The starting design is a 65-residue minibinder modelled against an N-acetyltransferase domain-containing protein. All structures and binding effects described here are computed, and it would take experiments to confirm them.

The target sequence: MDIPTLYTERLILRPLELADAEAIQQQFPHWEVVRYLNALVPWPYPADGALTYLRDSALPAMARGEEWHWSIRLKSAPGRLIGTISLMNEQDNNRGFWLAPLWQGQGLMSEASAAATDYWFETLGRSVLHVPKAVPNIGSRKLSQRTGMRLIGTDEGDFVSGRLPREIWEITREEWRQQR

The starting binder: PSPLTPDERAYLERIHPVLKRRGANPKAIAIVEFILEHGDNLTAEERRALVRRVFDLAGFRPYIA

Here is the predicted structure of the unmutated complex.
């Protein structure tokens, strides 16, 4: 299954490819990017971390049609990767993303998230989307609230920064369509 | 062979209890324990290969959010 390029007002979401390794290696390994990600993300980040991720995880999963991964790029400078966004069929974790620190706080992640979420519901035909988040990750919580998601559970999770309270947020396809 | 770096040790010590709490494949947990106890007897590349095997056994994608 071919994963399409997605377009928004300001962004191009381009399917990940092996050539993205260098840009990810430069943009991803910052504490403010990784601290609320899955604890198994290596930190300090190894010099071959991005290449290993693409070669051994993301690209194979995309080829099997099990995961969908895009680089996030500005239309004004499409050669520059500024983050990634992903969809996956994991229980309680269907959408993940990161944005390089310079580009945070400008509504870009909301914009990218809306495009990927529309793909999840309208192209992939899924009925529900779940996202986890560390409780201290205020920006991610605000994004879920702005997109009409509902908190459905709390537990504890293991993140790069340590064990933290975790929230699970949900939105259904019908709820997503009503916000249009 | 080369000694475990402080960064390698800290990472493995951090993920060891995570793998246990998640009920990860016992072989993945055993590999982490092996590196922590005997990793000085391996090259850095051999340790990286074992960590990749831990990820495969645990079903983890390195930074799927």
């Amino acid at each position: 299954m071919d994963i399409p390029t997605l377009y928004t007002e300001r962004l191009i979401l381009r399917p990940l490819e092996l050539a993205d390794a260098e840009a990810i290696q430069q943009q991803f390994p910052h504490w403010e990017v990784v601290r609320y990600l899955n604890a198994l993300v290596p930190w300090p980040y190894p010099a071959d971390g991005a290449l290993t991720y693409l070669r051994d995880s993301a690209l194979p999963a995309m080829a099997r049609g099990e995961e969908w991964h895009w680089s996030i790029r500005l239309k004004s400078a499409p050669g520059r990767l500024i983050g990634t966004i992903s969809l996956m069929n994991e229980q309680d974790n269907n959408r993940g993303f990161w944005l390089a620190p310079l580009w945070q706080g400008q509504g870009l992640m909301s914009e990218a998230s809306a495009a990927a979420t529309d793909y999840w519901f309208e192209t992939l035909g899924r009925s529900v989307l779940h996202v986890p988040k560390a409780v201290p990750n205020i920006g991610s919580r605000k994004l879920s609230q702005r997109t009409g998601m509902r908190l459905i559970g709390t537990d504890e999770g293991d993140f790069v920064s340590g064990r933290l309270p975790r929230e699970i947020w949900e939105i259904t396809r019908e709820e997503w369509r009503q916000q249009r | 062979p080369s000694p475990l770096t402080p960064d390698e040790r800290a990472y493995l010590e951090r993920i060891h209890p995570v793998l246990k709490r998640r009920g990860a494949n016992p072989k993945a947990i055993a590999i982490v324990e092996f590196i922590l106890e005997h990793g000085d007897n391996l090259t850095a590349e051999e340790r990286r290969a074992l960590v990749r095997r831990v990820f495969d056994l645990a079903g983890f994608r390195p930074y799927i959010a």

The binder's first helix lies along a target loop, with Tyr11, Ile15 and Leu19 gathered around the target's Leu40. In the binder's tail, Phe60 touches that same loop, while Pro62 and Tyr63 rest against the target's Tyr53.

What happens with R21K, in the first helix? The change is predicted to weaken binding sharply. Arg21 forms a salt bridge with the target's Asp158 while lying near its like-charged Arg163. Lysine keeps the charge, yet this design cannot be placed reliably on the target, so contacts offer no explanation. The start remains the current lead.

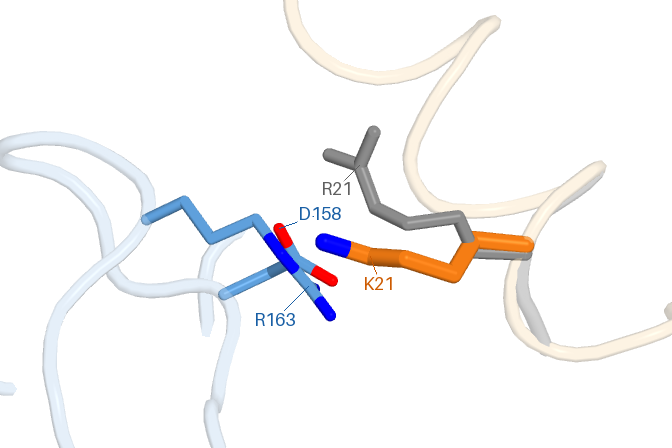
R21K laid onto the earlier pose, with the old side chain gray, the new one orange, and target residues Asp158 and Arg163 blue. In every panel, a dashed line is a polar contact in that particular model; the description keeps to bonds found in a majority of the models.

How does D56V, in the third helix, fare? The modelled interaction gets much stronger, and this design becomes the current lead. The binder's aspartate has no stable partner, whereas valine grazes the target's own Asp56, and binder Phe55 now meets target Pro42. Removing a negative charge near another may matter more than the light new contact.

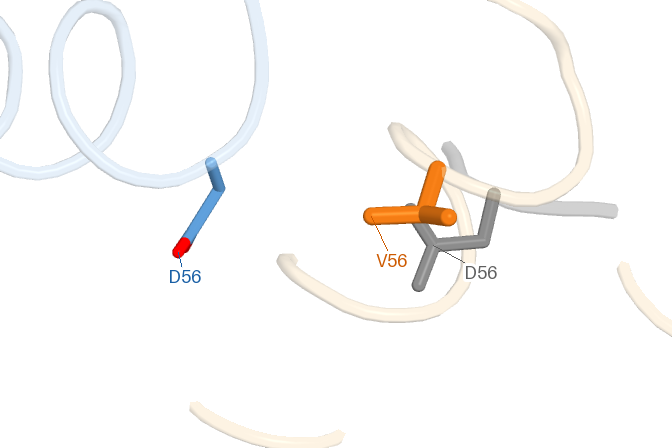
D56V beside the target's Asp56.

What if D7Y, V18Y and A65W arrive together? Their predicted effect is strongly negative, and none is kept. In the first helix, Asp7 touches target Pro44 and Val18 touches target Ala39 and Asp158, while the terminal Ala65 only brushes the surface. With three large aromatics, no dependable binding arrangement emerges. Crowding is plausible, but no single change can be blamed.

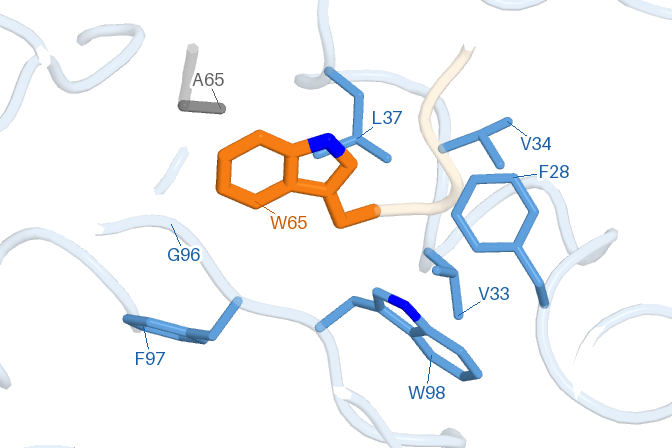
A65W laid onto the earlier pose, among target residues including Phe28, Leu37, Phe97 and Trp98.

And R14L, in the first helix? It is predicted to be highly deleterious, so arginine stays. Arg14 hydrogen-bonds to the target backbone at Ala39 and Val41, which a leucine side chain cannot do. This design's placement is too uncertain, however, to tell whether lost bonds or leucine's branched shape is responsible.

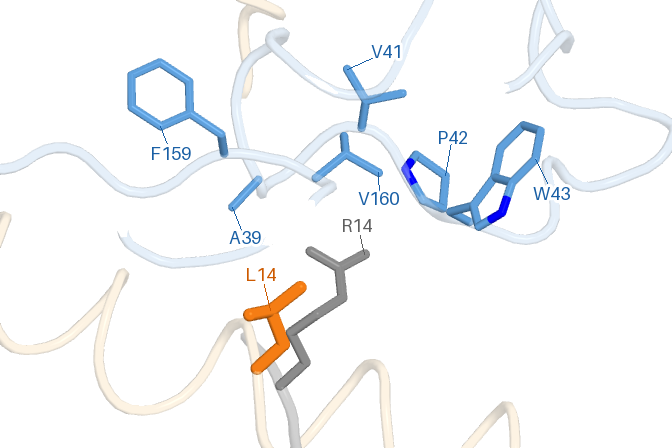
R14L near the target's Ala39, Val41 and Val160.

What comes of changing the tail with F60W, P62F and Y63H? The modelled interaction gets weaker, and the current lead stands. Trp60 spreads to the target's Pro42, Tyr45, Thr52 and Tyr53, and Phe62 reaches its Ile24, Phe28 and Trp98. His63, though, gives up tyrosine's hydrogen bond to target Thr84 and its seat against the strand from Gly96 to Trp98. The larger rings may unsettle the tail, but the three effects cannot be separated.

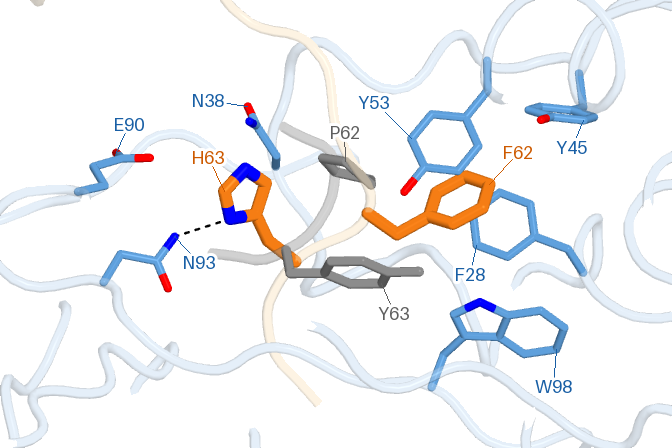
Y63H and P62F with target residues including Phe28, Asn38, Tyr53 and Trp98.

Where does F55L take the third helix? It is predicted to strengthen binding greatly, and joins D56V in the current lead. Phenylalanine touches only the target's Pro42, while leucine reaches Leu40 too. Binder Val56 settles against target Asp56, although binder Phe60 loses touch with target Asn38. The smaller, more flexible side chain probably fits this hydrophobic loop better.

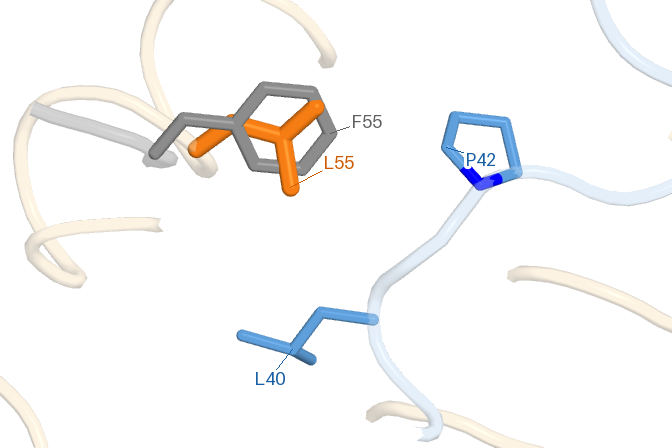
F55L against the target's Leu40 and Pro42.

How does the tail respond to R61Y? The predicted effect is negative, and the change is dropped. Arg61 forms salt bridges with the target's Glu67 and Glu90 and touches Met88. Tyrosine hydrogen-bonds to Glu90 but leaves Glu67 and Met88. New contacts farther along the tail apparently fail to make up for a bulky ring at this acidic patch.

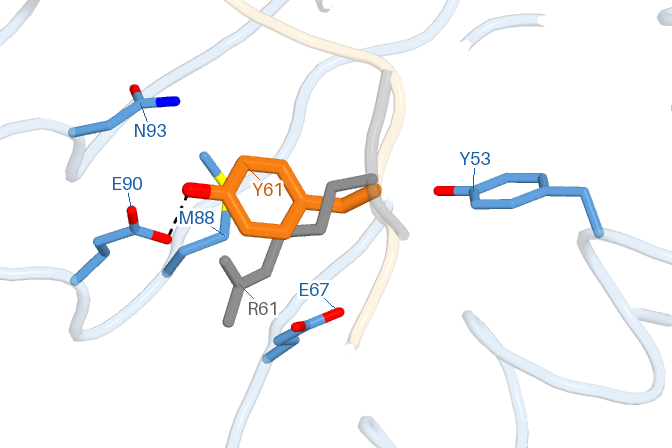
R61Y near the target's Glu67, Met88 and Glu90.

What does R48D, a charge reversal in the third helix, do? It is predicted to weaken binding and is not retained. The binder's Arg48 lies against target Pro46 and forms a salt bridge with target Asp48. The short aspartate holds neither contact, and likely turns attraction into repulsion.

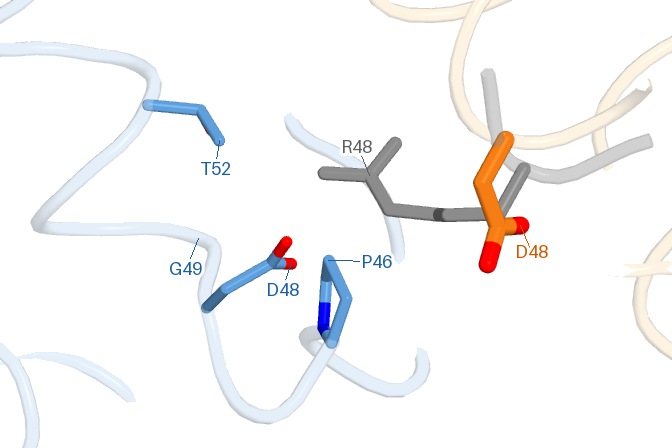
R48D with the target's Pro46, Asp48, Gly49 and Thr52.

What about F60Y, R61N and I64K together in the tail? The combination is predicted to be beneficial, and all three enter the current lead. Tyr60 keeps phenylalanine's contacts with target Leu40, Val41 and Tyr53, and its backbone bonds to Ser57. Asn61 trades arginine's salt bridges for a hydrogen bond to target Glu67. Lys64 leaves isoleucine's target partners, Asn93, Pro132 and Phe159, to pair with Glu90 and bond through its backbone to Asn38. Binder Ala65 also gains a backbone bond with target Asp158. Sharing the acidic patch between two side chains may help, though no change can be credited alone.

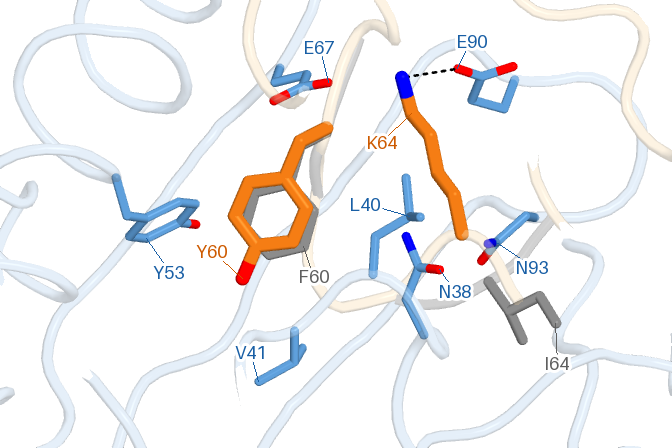
F60Y and I64K among target residues including Asn38, Leu40, Tyr53 and Glu90.

How does A65D play out at the chain's end? It is predicted to be neutral, so alanine stays. Aspartate gains a salt bridge with target Arg166 but loses alanine's backbone bond to Asp158 and contact with Phe159, seemingly an even trade.

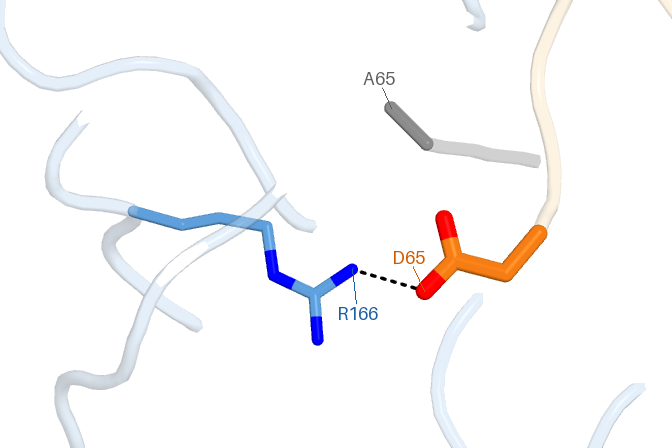
A65D beside target Arg166, with the old binder laid onto the new pose.

What follows from Y63L, also in the tail? The modelled interaction holds about level, and the current lead is unchanged. Leucine loses the hydrogen bond to target Thr84 and contact with Ser86 and Met88, but still meets Leu37, Gly96 and Phe97. As neighbouring contacts rearrange, hydrophobic bulk appears sufficient here.

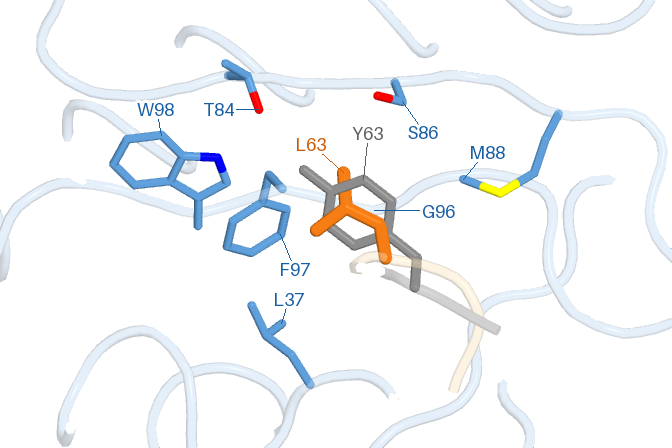
Y63L among target residues including Leu37, Thr84, Gly96 and Phe97.

Back in the first helix, what does R14M bring? Predicted binding hardly shifts, and Arg14 is kept. In the current lead, arginine bonds to the backbone of target Ala39 and touches Val160, whereas methionine simply rests against Ala39. That bond therefore seems dispensable here. The contrast with leucine could reflect methionine's unbranched shape or the changes since made elsewhere.

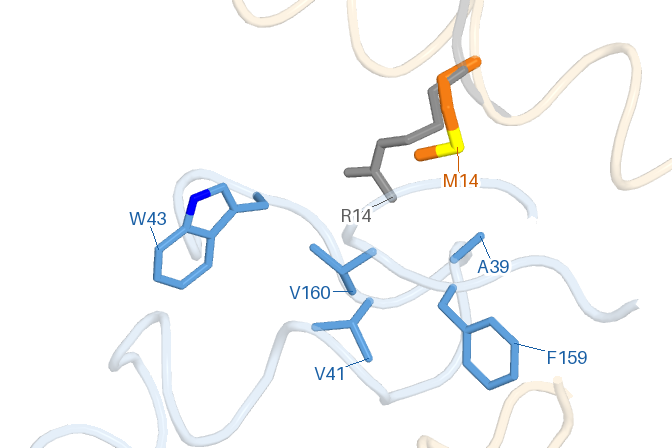
R14M near the target's Ala39, Val41 and Val160.

How much does V56S matter in the third helix? Its predicted effect is negligible, and valine stays. Serine loses the contact with target Asp56, and binder Arg48 loses a hydrogen bond to target Thr52. This tolerance suggests that D56V helps mainly by removing a negative charge.

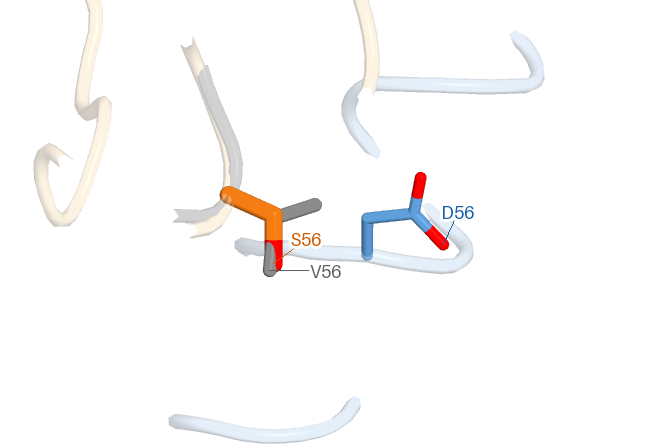
V56S beside the target's Asp56.

What does R21K do when made in the current lead? This time it is predicted to be neutral, and is not adopted. Lysine reproduces arginine's salt bridge with target Asp158 and its closeness to Arg163. Perhaps an interface better anchored elsewhere absorbs a change that the starting design cannot.

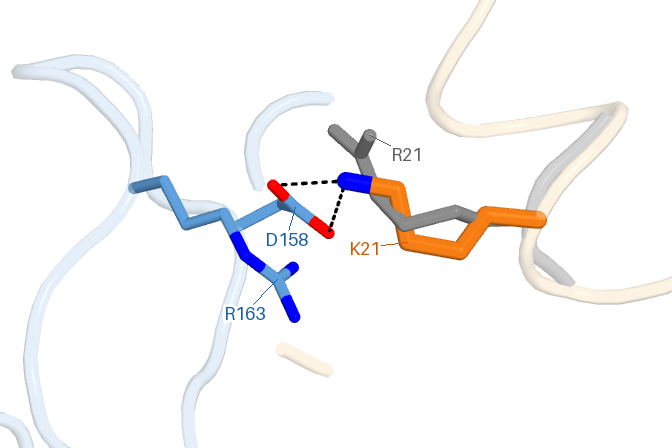
R21K with the target's Asp158 and Arg163.

And Y11W, on the same helix? The modelled interaction is about as strong as before, so Tyr11 remains. Both rings cover the target's Leu40 and Pro42, and the hydrogen bond moves from the backbone of Leu40 to that of Val41. Either aromatic donor seems to serve.

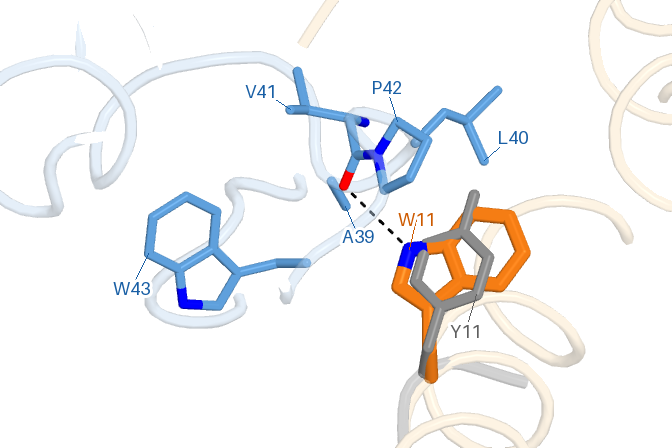
Y11W along the target loop from Ala39 to Trp43.

What is the effect of V18T, farther along that helix? Predicted binding is essentially unchanged, and valine is retained. The similarly shaped threonine still touches target Asp158 but no longer Ala39, and binder Asn61 loses its bond to target Glu67. These losses appear to cost little.

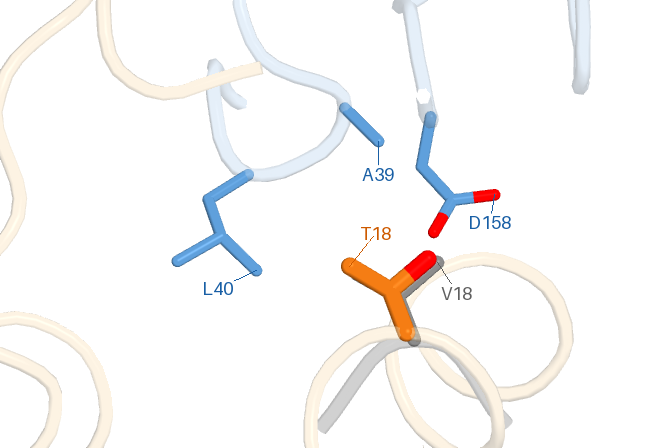
V18T near the target's Ala39, Leu40 and Asp158.

How does the chain's end take A65K? The predicted effect is neutral, leaving the current lead in place. Lysine keeps contact with target Phe159, adds Leu37, and bonds through its backbone to Arg166 instead of Asp158. With either charge tolerated, this position seems undemanding about charge.

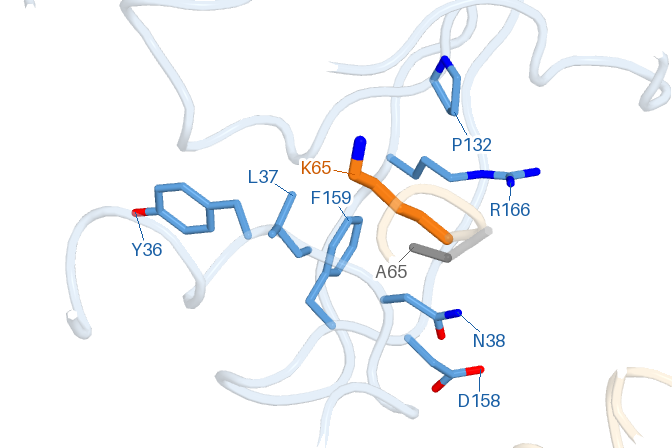
A65K among target residues including Leu37, Asp158, Phe159 and Arg166.

What happens with L55Y, in the third helix? The modelled interaction gets weaker, so leucine stays. Tyrosine touches target Pro42 and Thr52 but misses Leu40, and binder Arg48 loses its bond to Thr52. Phenylalanine misses Leu40 too, suggesting that aromatic rings suit this spot poorly.

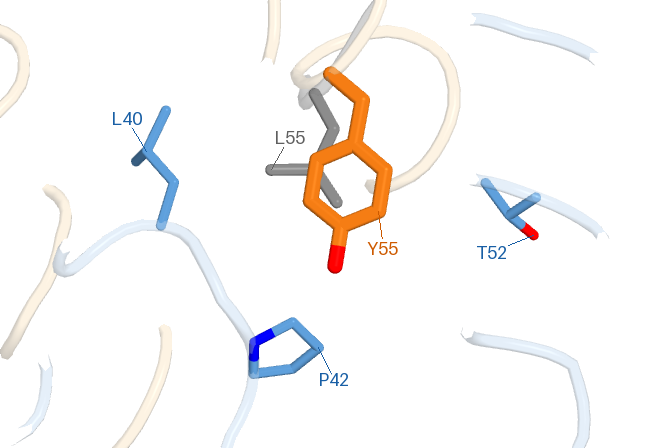
L55Y with the target's Leu40, Pro42 and Thr52.

The best design overall carries F55L, D56V, F60Y, R61N and I64K. Its interface is modelled with confidence, and it is predicted to bind far more strongly than the start.

Its sequence: PSPLTPDERAYLERIHPVLKRRGANPKAIAIVEFILEHGDNLTAEERRALVRRVLVLAGYNPYKA

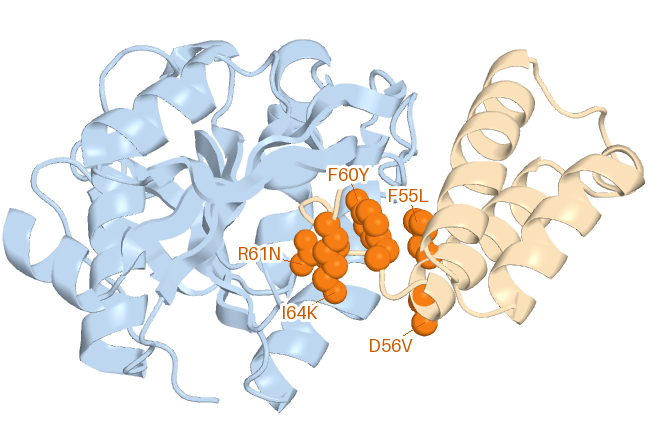
The final complex, with the target pale blue, the binder pale orange, and side chains that differ from the start as orange spheres.

So what does this target want from a binder? The predictions favor hydrophobic cover for its Leu40 and Pro42, supplied by the binder's Leu55, Ile15, Leu19 and aromatic residues at 11 and 60. They favor Arg48 opposite the target's Asp48, a small uncharged residue at binder position 56, and tyrosine or leucine at 63. The target's Glu67 and Glu90 are well served by Asn61 and Lys64, tested only together with Tyr60. Binder positions 14, 18, 21 and 65 accept some substitutions in the best design, though that tolerance may depend on the rest of the interface. The predictions argue against aspartate at 48 or 56, aromatic rings at 55, tyrosine at 61, leucine at 14, and several bulky aromatics introduced at once.